Client: The target is clorobiocin biosynthesis protein CloN5, from Actinomycetes.

Target sequence: MIDEYRSELVKFVGEEFLSESERADLDAETPLLEAGILDSLRVAVLLNFIREELGVNVPLARLDMRNFADIATLAAMLADLAPVRSGGAA

Starting antibody Fv: VH: QVQLVQSGAEVKKPGASVKVSCKASGYTSTLATNHWVRQAPGQGLEWMGRIIPRGGVAKYAPRLQDRVTMTRDTSTSTVYMELSSLRSEDTAVYYCASSGGGLMYWGQGTTVTVSS VL: DVVMTQSPLSLPVTLGQPASISCKSSQSLVYSDGDYYFNWFQQRPGQSPRRLIYQISKRSPGVPDRFSGSGSGTDFTLKISRVEAEDVGVYYCLQKVDYLQLFGQGTRLEIK

Structure prediction before any mutation:
Amino acid sequence: MIDEYRSELVKFVGEEFLSESERADLDAETPLLEAGILDSLRVAVLLNFIREELGVNVPLARLDMRNFADIATLAAMLADLAPVRSGGAA
Amino acid sequence: QVQLVQSGAEVKKPGASVKVSCKASGYTSTLATNHWVRQAPGQGLEWMGRIIPRGGVAKYAPRLQDRVTMTRDTSTSTVYMELSSLRSEDTAVYYCASSGGGLMYWGQGTTVTVSS
Amino acid sequence: DVVMTQSPLSLPVTLGQPASISCKSSQSLVYSDGDYYFNWFQQRPGQSPRRLIYQISKRSPGVPDRFSGSGSGTDFTLKISRVEAEDVGVYYCLQKVDYLQLFGQGTRLEIK
């Protein structure tokens, strides 16, 4: 589950926020805030993707910018918050 | 193929400064994170800090943060590490490393010798 | 502050035999800050370091599958299933905490 979140987030951030030439260097450890990839507007765009495509609602208490520092941290938060929709059973 | 080529060996006196360069070839992105790691003779690896060329933002190890400065020149794909107020214990091989896209590359190392 | 402690510091191994290297952190490494950012590095004699393992257990490109990483929390392990002559060198664990990169002290692997 957390690997799925990381993969989906890398894809979305790369496609929506980066030029094609930059995408190859994006990974889950890329410092999104420090590199200027995320700002308050783009966090809102990202939260909408997370809700609509990943099925996770991020509560207001978790909207600490430290949780958006990189994709690995963000994916860990999503895995902690995730509902039971992805139970993994056959 | 990504290559990191560092500037040549330096001999310095205590109290001087040294600036080591690290030039990347084989990719054009400024998104990769550039680290500096040093290794004193016979010792382990010590992380010094890192810079993200896209934003120019640097973060340093607390032990060194009063003496180290990291900068970049994105037009030449080069990052720099400058260490001031040198002491004999700063004698080490200084490595640059670049990470991004799940990959990591290391420079060849730059020997800095601080002696009176 | 967090300290990464490796054991053993010296590891003589017979060719073809397994080897195991431990790395322990001085405090629990919750994933949001810790487990994802755990790495193993190899430094062969006279060479620059290279990353062997990232994200606890993922091998970097070109790393043989005889290398494996595992662990969680405070305890992490690098295993080499069958040691080869080219594996001689020093192995370092690395933990990222916030922006800090914290190396273990190294484990010297030698062929006896």

Consultant: Every structure and binding change here is a computational prediction, not an observation.

Client: Numbering each chain sequentially, what does heavy p.Arg54Phe do?

Consultant: Heavy Arg54, in CDR-H2, forms a salt bridge with target Glu22 and a hydrogen bond to the backbone of target Ala35. Computed binding goes down sharply, and the starting design stays. The model cannot place this variant reliably, but a phenyl ring can make neither polar interaction, which probably explains the loss.

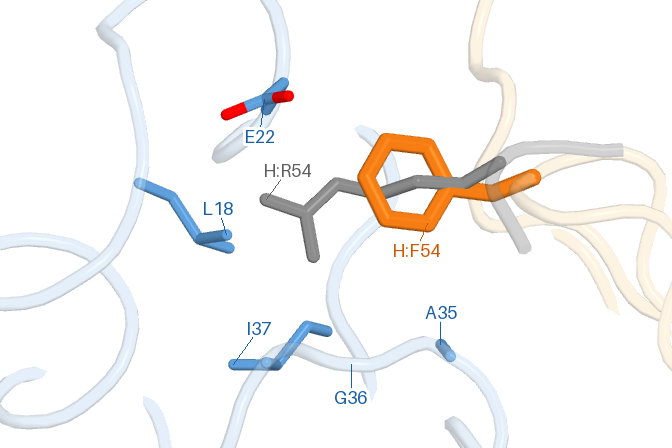
Heavy p.Arg54Phe near target Glu22 and Ala35, with the old side chain gray, the new one orange and target residues blue. Here and below, any dashes link polar atoms that lie close in one sampled model; the discussion ignores those that don't recur across predictions.

Client: And light p.Lys96Arg?

Consultant: Light Lys96, in CDR-L3, pairs with target Asp70. The variant comes out ahead in the prediction and becomes the working design. Arginine makes the same salt bridge, so the contacts alone don't explain the gain. Its broader charged group may meet the carboxylate more favorably.

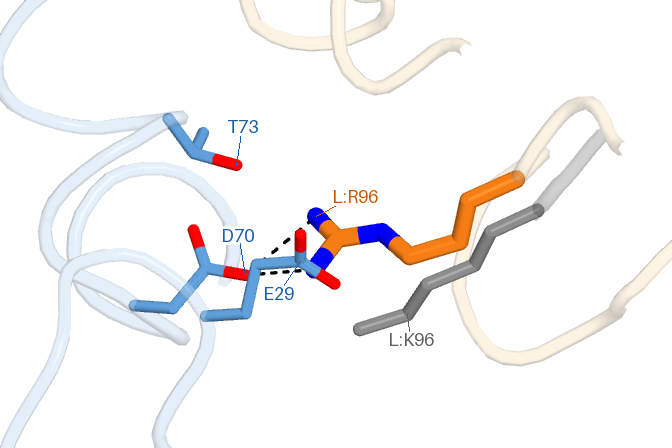
Light p.Lys96Arg with target Glu29, Asp70 and Thr73.

Client: What about heavy p.Ser29Arg / light p.Tyr37Leu?

Consultant: Heavy Ser29, in CDR-H1, hydrogen-bonds to target Asp25 and lies against it. Light Tyr37, in CDR-L1, rests on target Glu29 and Ala72. This pair is much less likely to bind, by the model, and is dropped. The arginine gains a salt bridge to Asp25, but the leucine keeps only Glu29, while heavy Leu31 loses target Leu26 and heavy Ile52 loses target Ala35. Poorer packing may outweigh the added charge pair, though either mutation could be responsible.

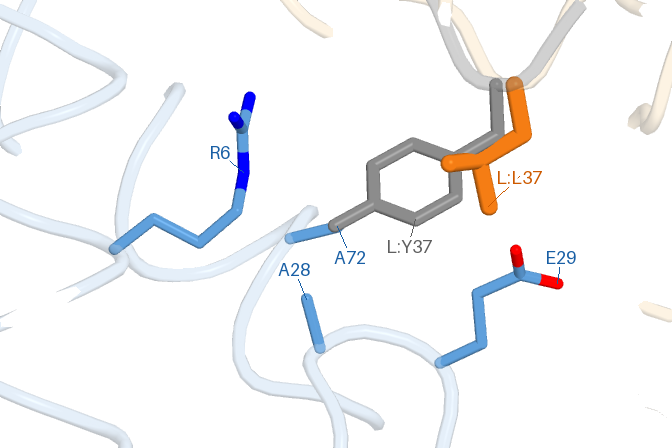
Light p.Tyr37Leu near target Glu29 and Ala72.

Client: How does heavy p.Thr33Val / p.Leu103Gln fare?

Consultant: Heavy Thr33, in CDR-H1, only grazes target Pro31, and heavy Leu103, in CDR-H3, has no lasting target contact. Computed binding goes up, and both mutations join the working design. Valine swaps a hydroxyl for a methyl and settles against the nonpolar proline ring, while the glutamine still engages nothing. Heavy Thr28 gains hydrogen bonds to target Ser21 and Asp25, and heavy Ser29 meets target Glu22, although heavy Leu31 loses target Thr30. The valine is a plausible cause, but its effect isn't isolated.

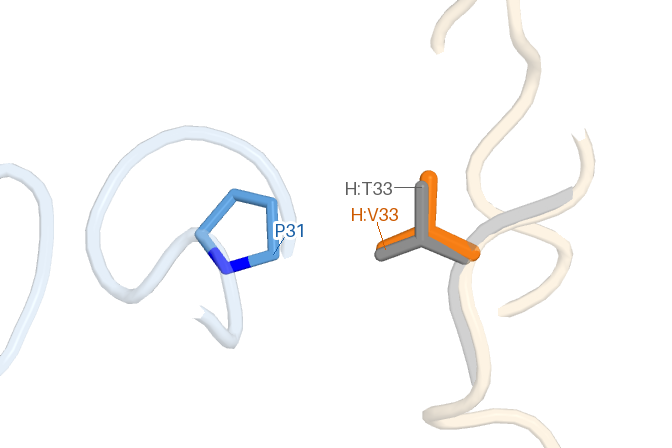
Heavy p.Thr33Val beside target Pro31.

Client: Take heavy p.Gly55Asn / light p.Ile56Val.

Consultant: Neither heavy Gly55, in CDR-H2, nor light Ile56, in CDR-L2, touches the target consistently. In the prediction the pair comes out ahead, so both are carried forward. The asparagine hydrogen-bonds to the backbone of target Glu34 and Ala35 and sits against Ala35; the valine makes no stable contact. Heavy Leu31 regains target Thr30, while hydrogen bonds from heavy Thr28 to target Asp25 and light Tyr31 to target Arg66 disappear. An amide suits exposed backbone, which may explain the gain, though the two mutations share the result.

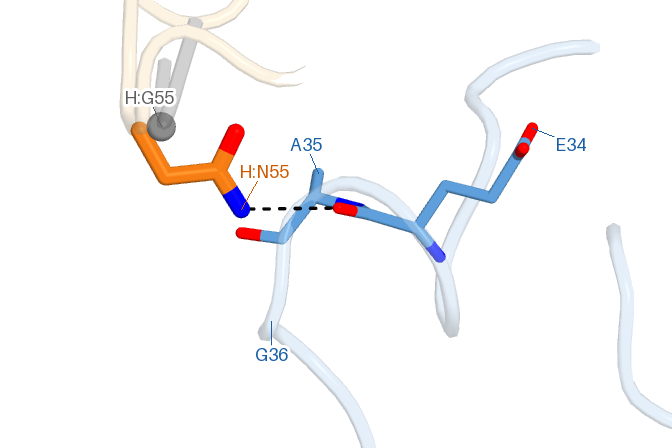
Heavy p.Gly55Asn with target Glu34, Ala35 and Gly36.

Client: What happens with heavy p.Ala32Ser / light p.Tyr36Phe?

Consultant: Heavy Ala32, in CDR-H1, brushes target Asp25, and light Tyr36, in CDR-L1, leans on target Arg6. Computed binding holds about level, so the working design stands. The serine adds a hydrogen bond to Asp25, and the phenylalanine spreads over target Arg6, Ala28, Glu29 and Ala72. These extra contacts bring no net gain, perhaps because the hydrogen bond merely replaces one with water.

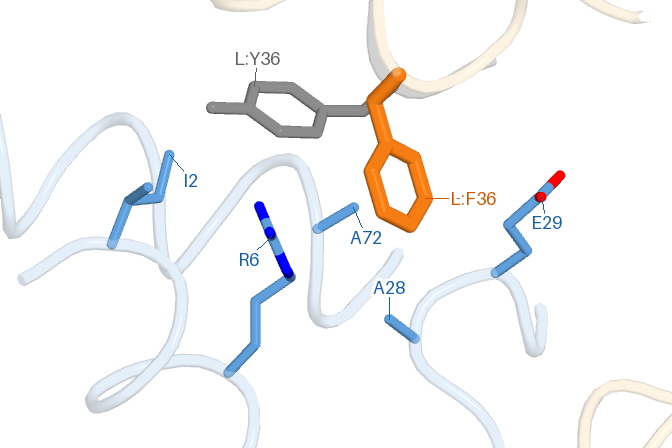
Light p.Tyr36Phe among target Arg6, Ala28, Glu29 and Ala72.

Client: And light p.Tyr31Ser?

Consultant: Light Tyr31, in CDR-L1, lies against target Arg66. The variant is about as likely to bind, by the model, and isn't adopted. Serine loses the contact, suggesting that the ring contributes little there.

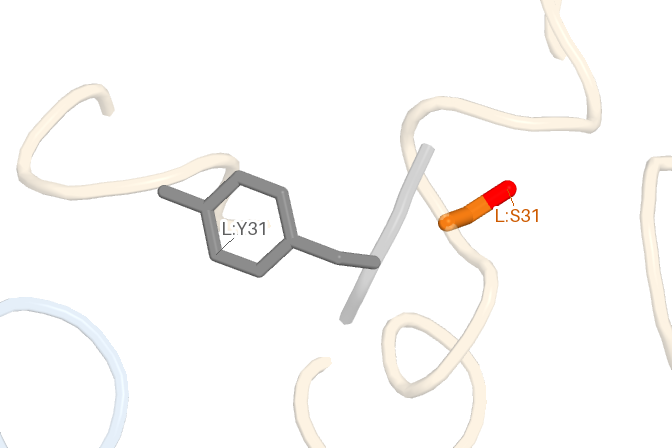
Light p.Tyr31Ser, with the old binder laid onto the new pose and no target residue close enough to draw.

Client: What of heavy p.Asn55Phe / light p.Tyr31Asp?

Consultant: Heavy Asn55 hydrogen-bonds to the backbone of target Glu34 and Ala35, and light Tyr31 touches target Arg66. This variant comes out behind in the prediction and is set aside. The phenylalanine covers target Ala35 and Gly36, and heavy Val57 meets Glu34, but the asparagine's hydrogen bonds are gone. The aspartate finds no steady partner. Since serine was tolerated at light 31, I suspect the lost hydrogen bonds, although adding negative charge near an acidic target could also hurt.

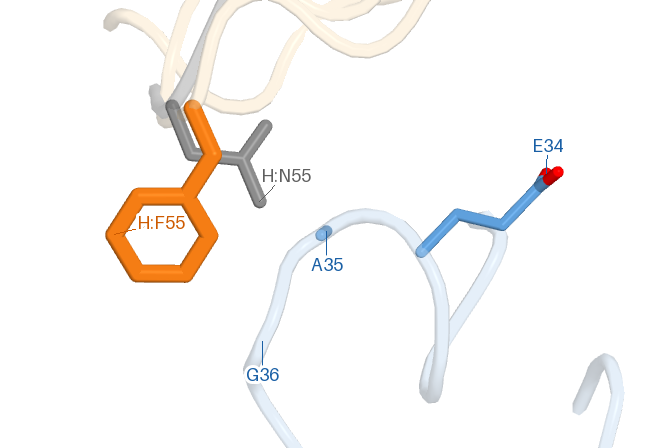
Heavy p.Asn55Phe next to target Glu34, Ala35 and Gly36.

Client: How about heavy p.Arg54Lys?

Consultant: Heavy Arg54 still holds target Glu22 and the Ala35 backbone. Computed binding is essentially unchanged, and the working design keeps arginine. Lysine preserves the salt bridge without the backbone hydrogen bond, while light Tyr31 regains its hydrogen bond to target Arg66. A positive charge that reaches Glu22 seems to be what counts.

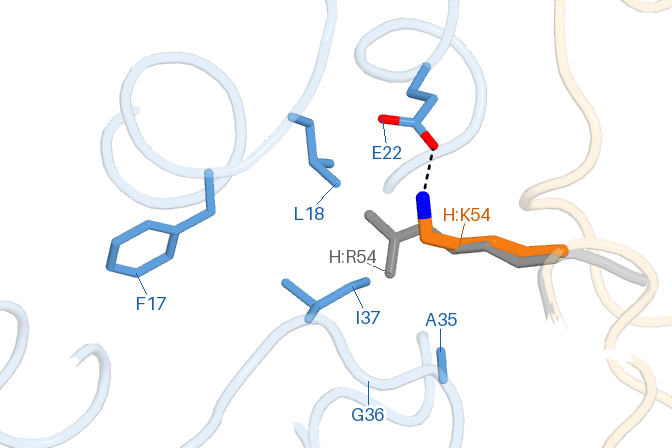
Heavy p.Arg54Lys near target Leu18, Glu22 and Ala35.

Client: And heavy p.Arg54Leu / light p.Tyr36Asp?

Consultant: The arginine links target Glu22 and Ala35, and the tyrosine rests on target Arg6. By the model, the pair is less likely to bind, so neither is kept. Leucine hardly reaches Glu22 or Ala35, while the aspartate forms a salt bridge with Arg6. Heavy Ser29 loses its backbone hydrogen bond to target Asp25, and heavy Leu31 loses target Leu26. The new salt bridge apparently cannot make up for what is lost around Glu22.

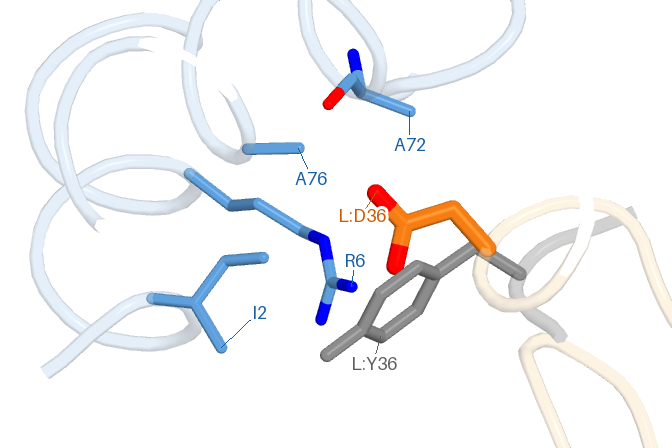
Light p.Tyr36Asp with target Ile2, Arg6, Ala72 and Ala76.

Client: What does heavy p.Gly102Pro do?

Consultant: Heavy Gly102, in CDR-H3, hydrogen-bonds through its backbone to target Asp27. Computed binding goes down a long way, and glycine stays. Proline makes no lasting contact, and the backbone bond from heavy Ser29 to target Asp25 also goes. Proline has no amide hydrogen to donate and restricts the loop's shape, both likely reasons.

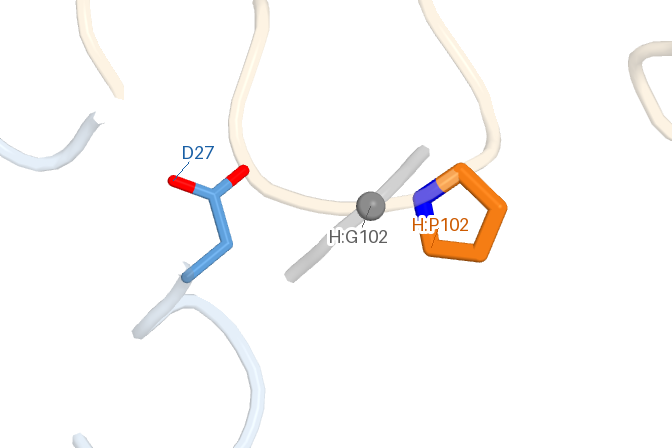
Heavy p.Gly102Pro beside target Asp27.

Client: Consider heavy p.Gly101Pro / light p.Tyr36Leu.

Consultant: The backbone of heavy Gly101 hydrogen-bonds to the backbone of target Asp25 and to target Asp27; light Tyr36 touches target Arg6. The prediction puts this variant far behind, and it is discarded. The proline merely presses against Asp25, and the leucine shifts to target Ile2, Ala72 and Ala76. Light Asp33 gains a hydrogen bond to target Thr73, but heavy Ser29 and Gly102 lose their backbone bonds, and light Arg96 loses a salt bridge to target Glu29. Disruption of CDR-H3 would fit the previous result, though the leucine may contribute.

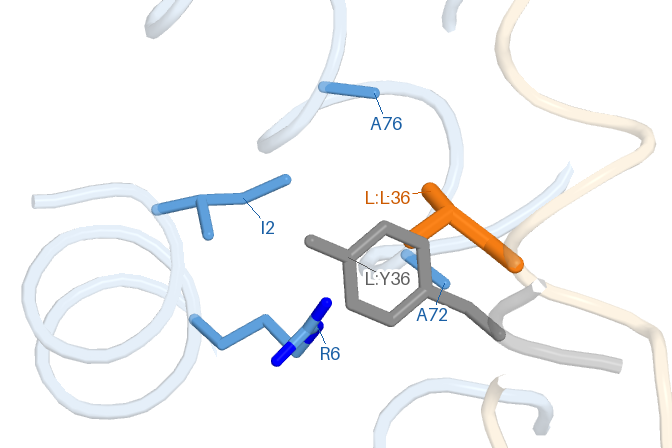
Light p.Tyr36Leu near target Ile2, Ala72 and Ala76.

Client: And heavy p.Tyr27Leu?

Consultant: Heavy Tyr27, in CDR-H1, has no persistent target contact. The variant comes out about even in the prediction, leaving the working design as it is. Leucine engages nothing either, so this side chain probably matters little to the interface.

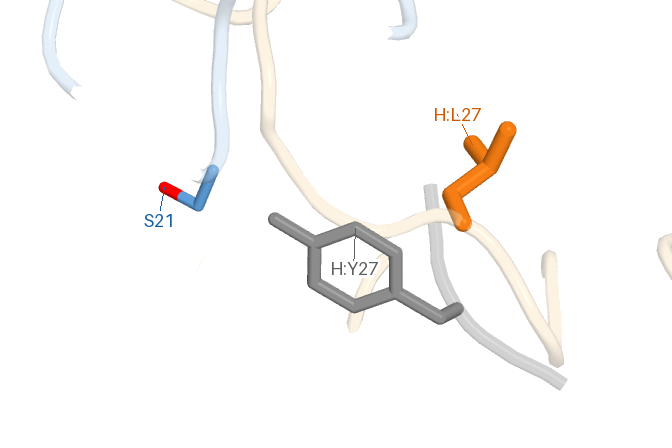
Heavy p.Tyr27Leu with target Ser21.

Client: What about heavy p.Ile52Trp / p.Gly100Asn?

Consultant: Heavy Ile52, in CDR-H2, nestles against target Pro31, Glu34 and Ala35. Heavy Gly100, in CDR-H3, skims target Asp25 and Asp27. The model finds the variant far less likely to bind, and it isn't kept. No dependable bound structure emerges, so contacts can't explain the result. Both replacements are larger, and either might crowd the interface.

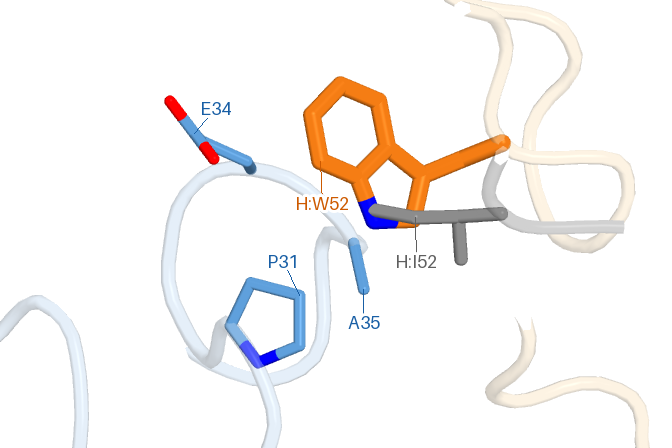
Heavy p.Ile52Trp by target Pro31, Glu34 and Ala35.

Client: How does heavy p.Arg54Thr fare?

Consultant: Again, the arginine's partners are target Glu22 and the Ala35 backbone. Computed binding goes down steeply, so arginine remains. Threonine holds neither. Heavy Thr30 and Leu31 take over backbone bonding to target Asp25 from heavy Ser29, while Leu31 loses target Leu26 and heavy Asn55 loses its packing on Ala35. Polarity without length and positive charge appears insufficient.

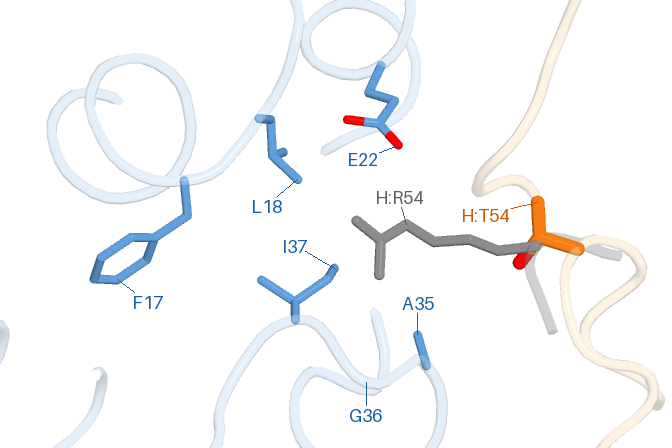
Heavy p.Arg54Thr near target Leu18, Glu22 and Ala35.

Client: Which design is best overall?

Consultant: The one carrying heavy p.Thr33Val / p.Gly55Asn / p.Leu103Gln and light p.Ile56Val / p.Lys96Arg. It comes out far ahead of the start in the prediction, with a confidently modelled interface.

Final sequence: VH: QVQLVQSGAEVKKPGASVKVSCKASGYTSTLAVNHWVRQAPGQGLEWMGRIIPRNGVAKYAPRLQDRVTMTRDTSTSTVYMELSSLRSEDTAVYYCASSGGGQMYWGQGTTVTVSS VL: DVVMTQSPLSLPVTLGQPASISCKSSQSLVYSDGDYYFNWFQQRPGQSPRRLIYQVSKRSPGVPDRFSGSGSGTDFTLKISRVEAEDVGVYYCLQRVDYLQLFGQGTRLEIK

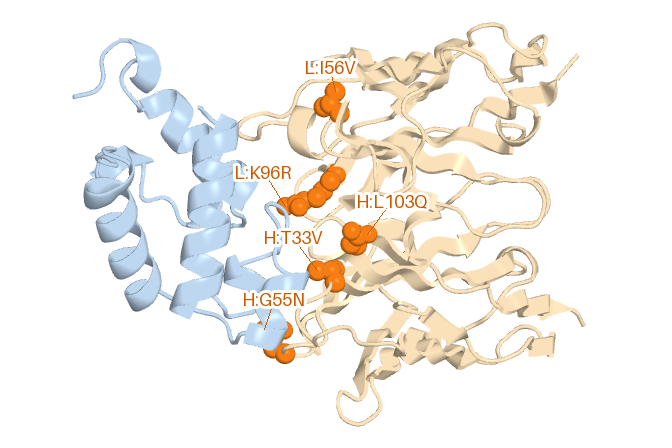
The whole final complex, with the target pale blue, the binder pale orange and side chains that differ from the start as orange spheres.

Client: So what does this target want from a binder?

Consultant: The predictions favor long, positive side chains facing its acidic residues: arginine or lysine at heavy 54 for target Glu22, and arginine at light 96 for target Glu29 and Asp70. Heavy Arg50 and Lys59 also pair with target Glu34, though neither was varied. Glycines at heavy 101 and 102 let the backbone bond to target Asp25 and Asp27, with heavy Ser29 also holding Asp25.

The best design has compact nonpolar side chains too: heavy Leu31 against target Leu18, Leu26 and Ile37, and heavy Val33 and Ile52 against target Pro31. Heavy Asn55 offers an amide to the backbone of target Glu34 and Ala35, and light Tyr37 covers target Glu29 and Ala72 while hydrogen-bonding to Asp70 and Thr73. Support for these comes from modelled contacts or paired mutations, so it is less direct.

Heavy 27 and light 31 look tolerant. The predictions argue against uncharged residues at heavy 54 and proline at heavy 102, and more tentatively against proline at heavy 101, added bulk at heavy 52 or 100, and trading existing packing or backbone hydrogen bonds for a new contact elsewhere.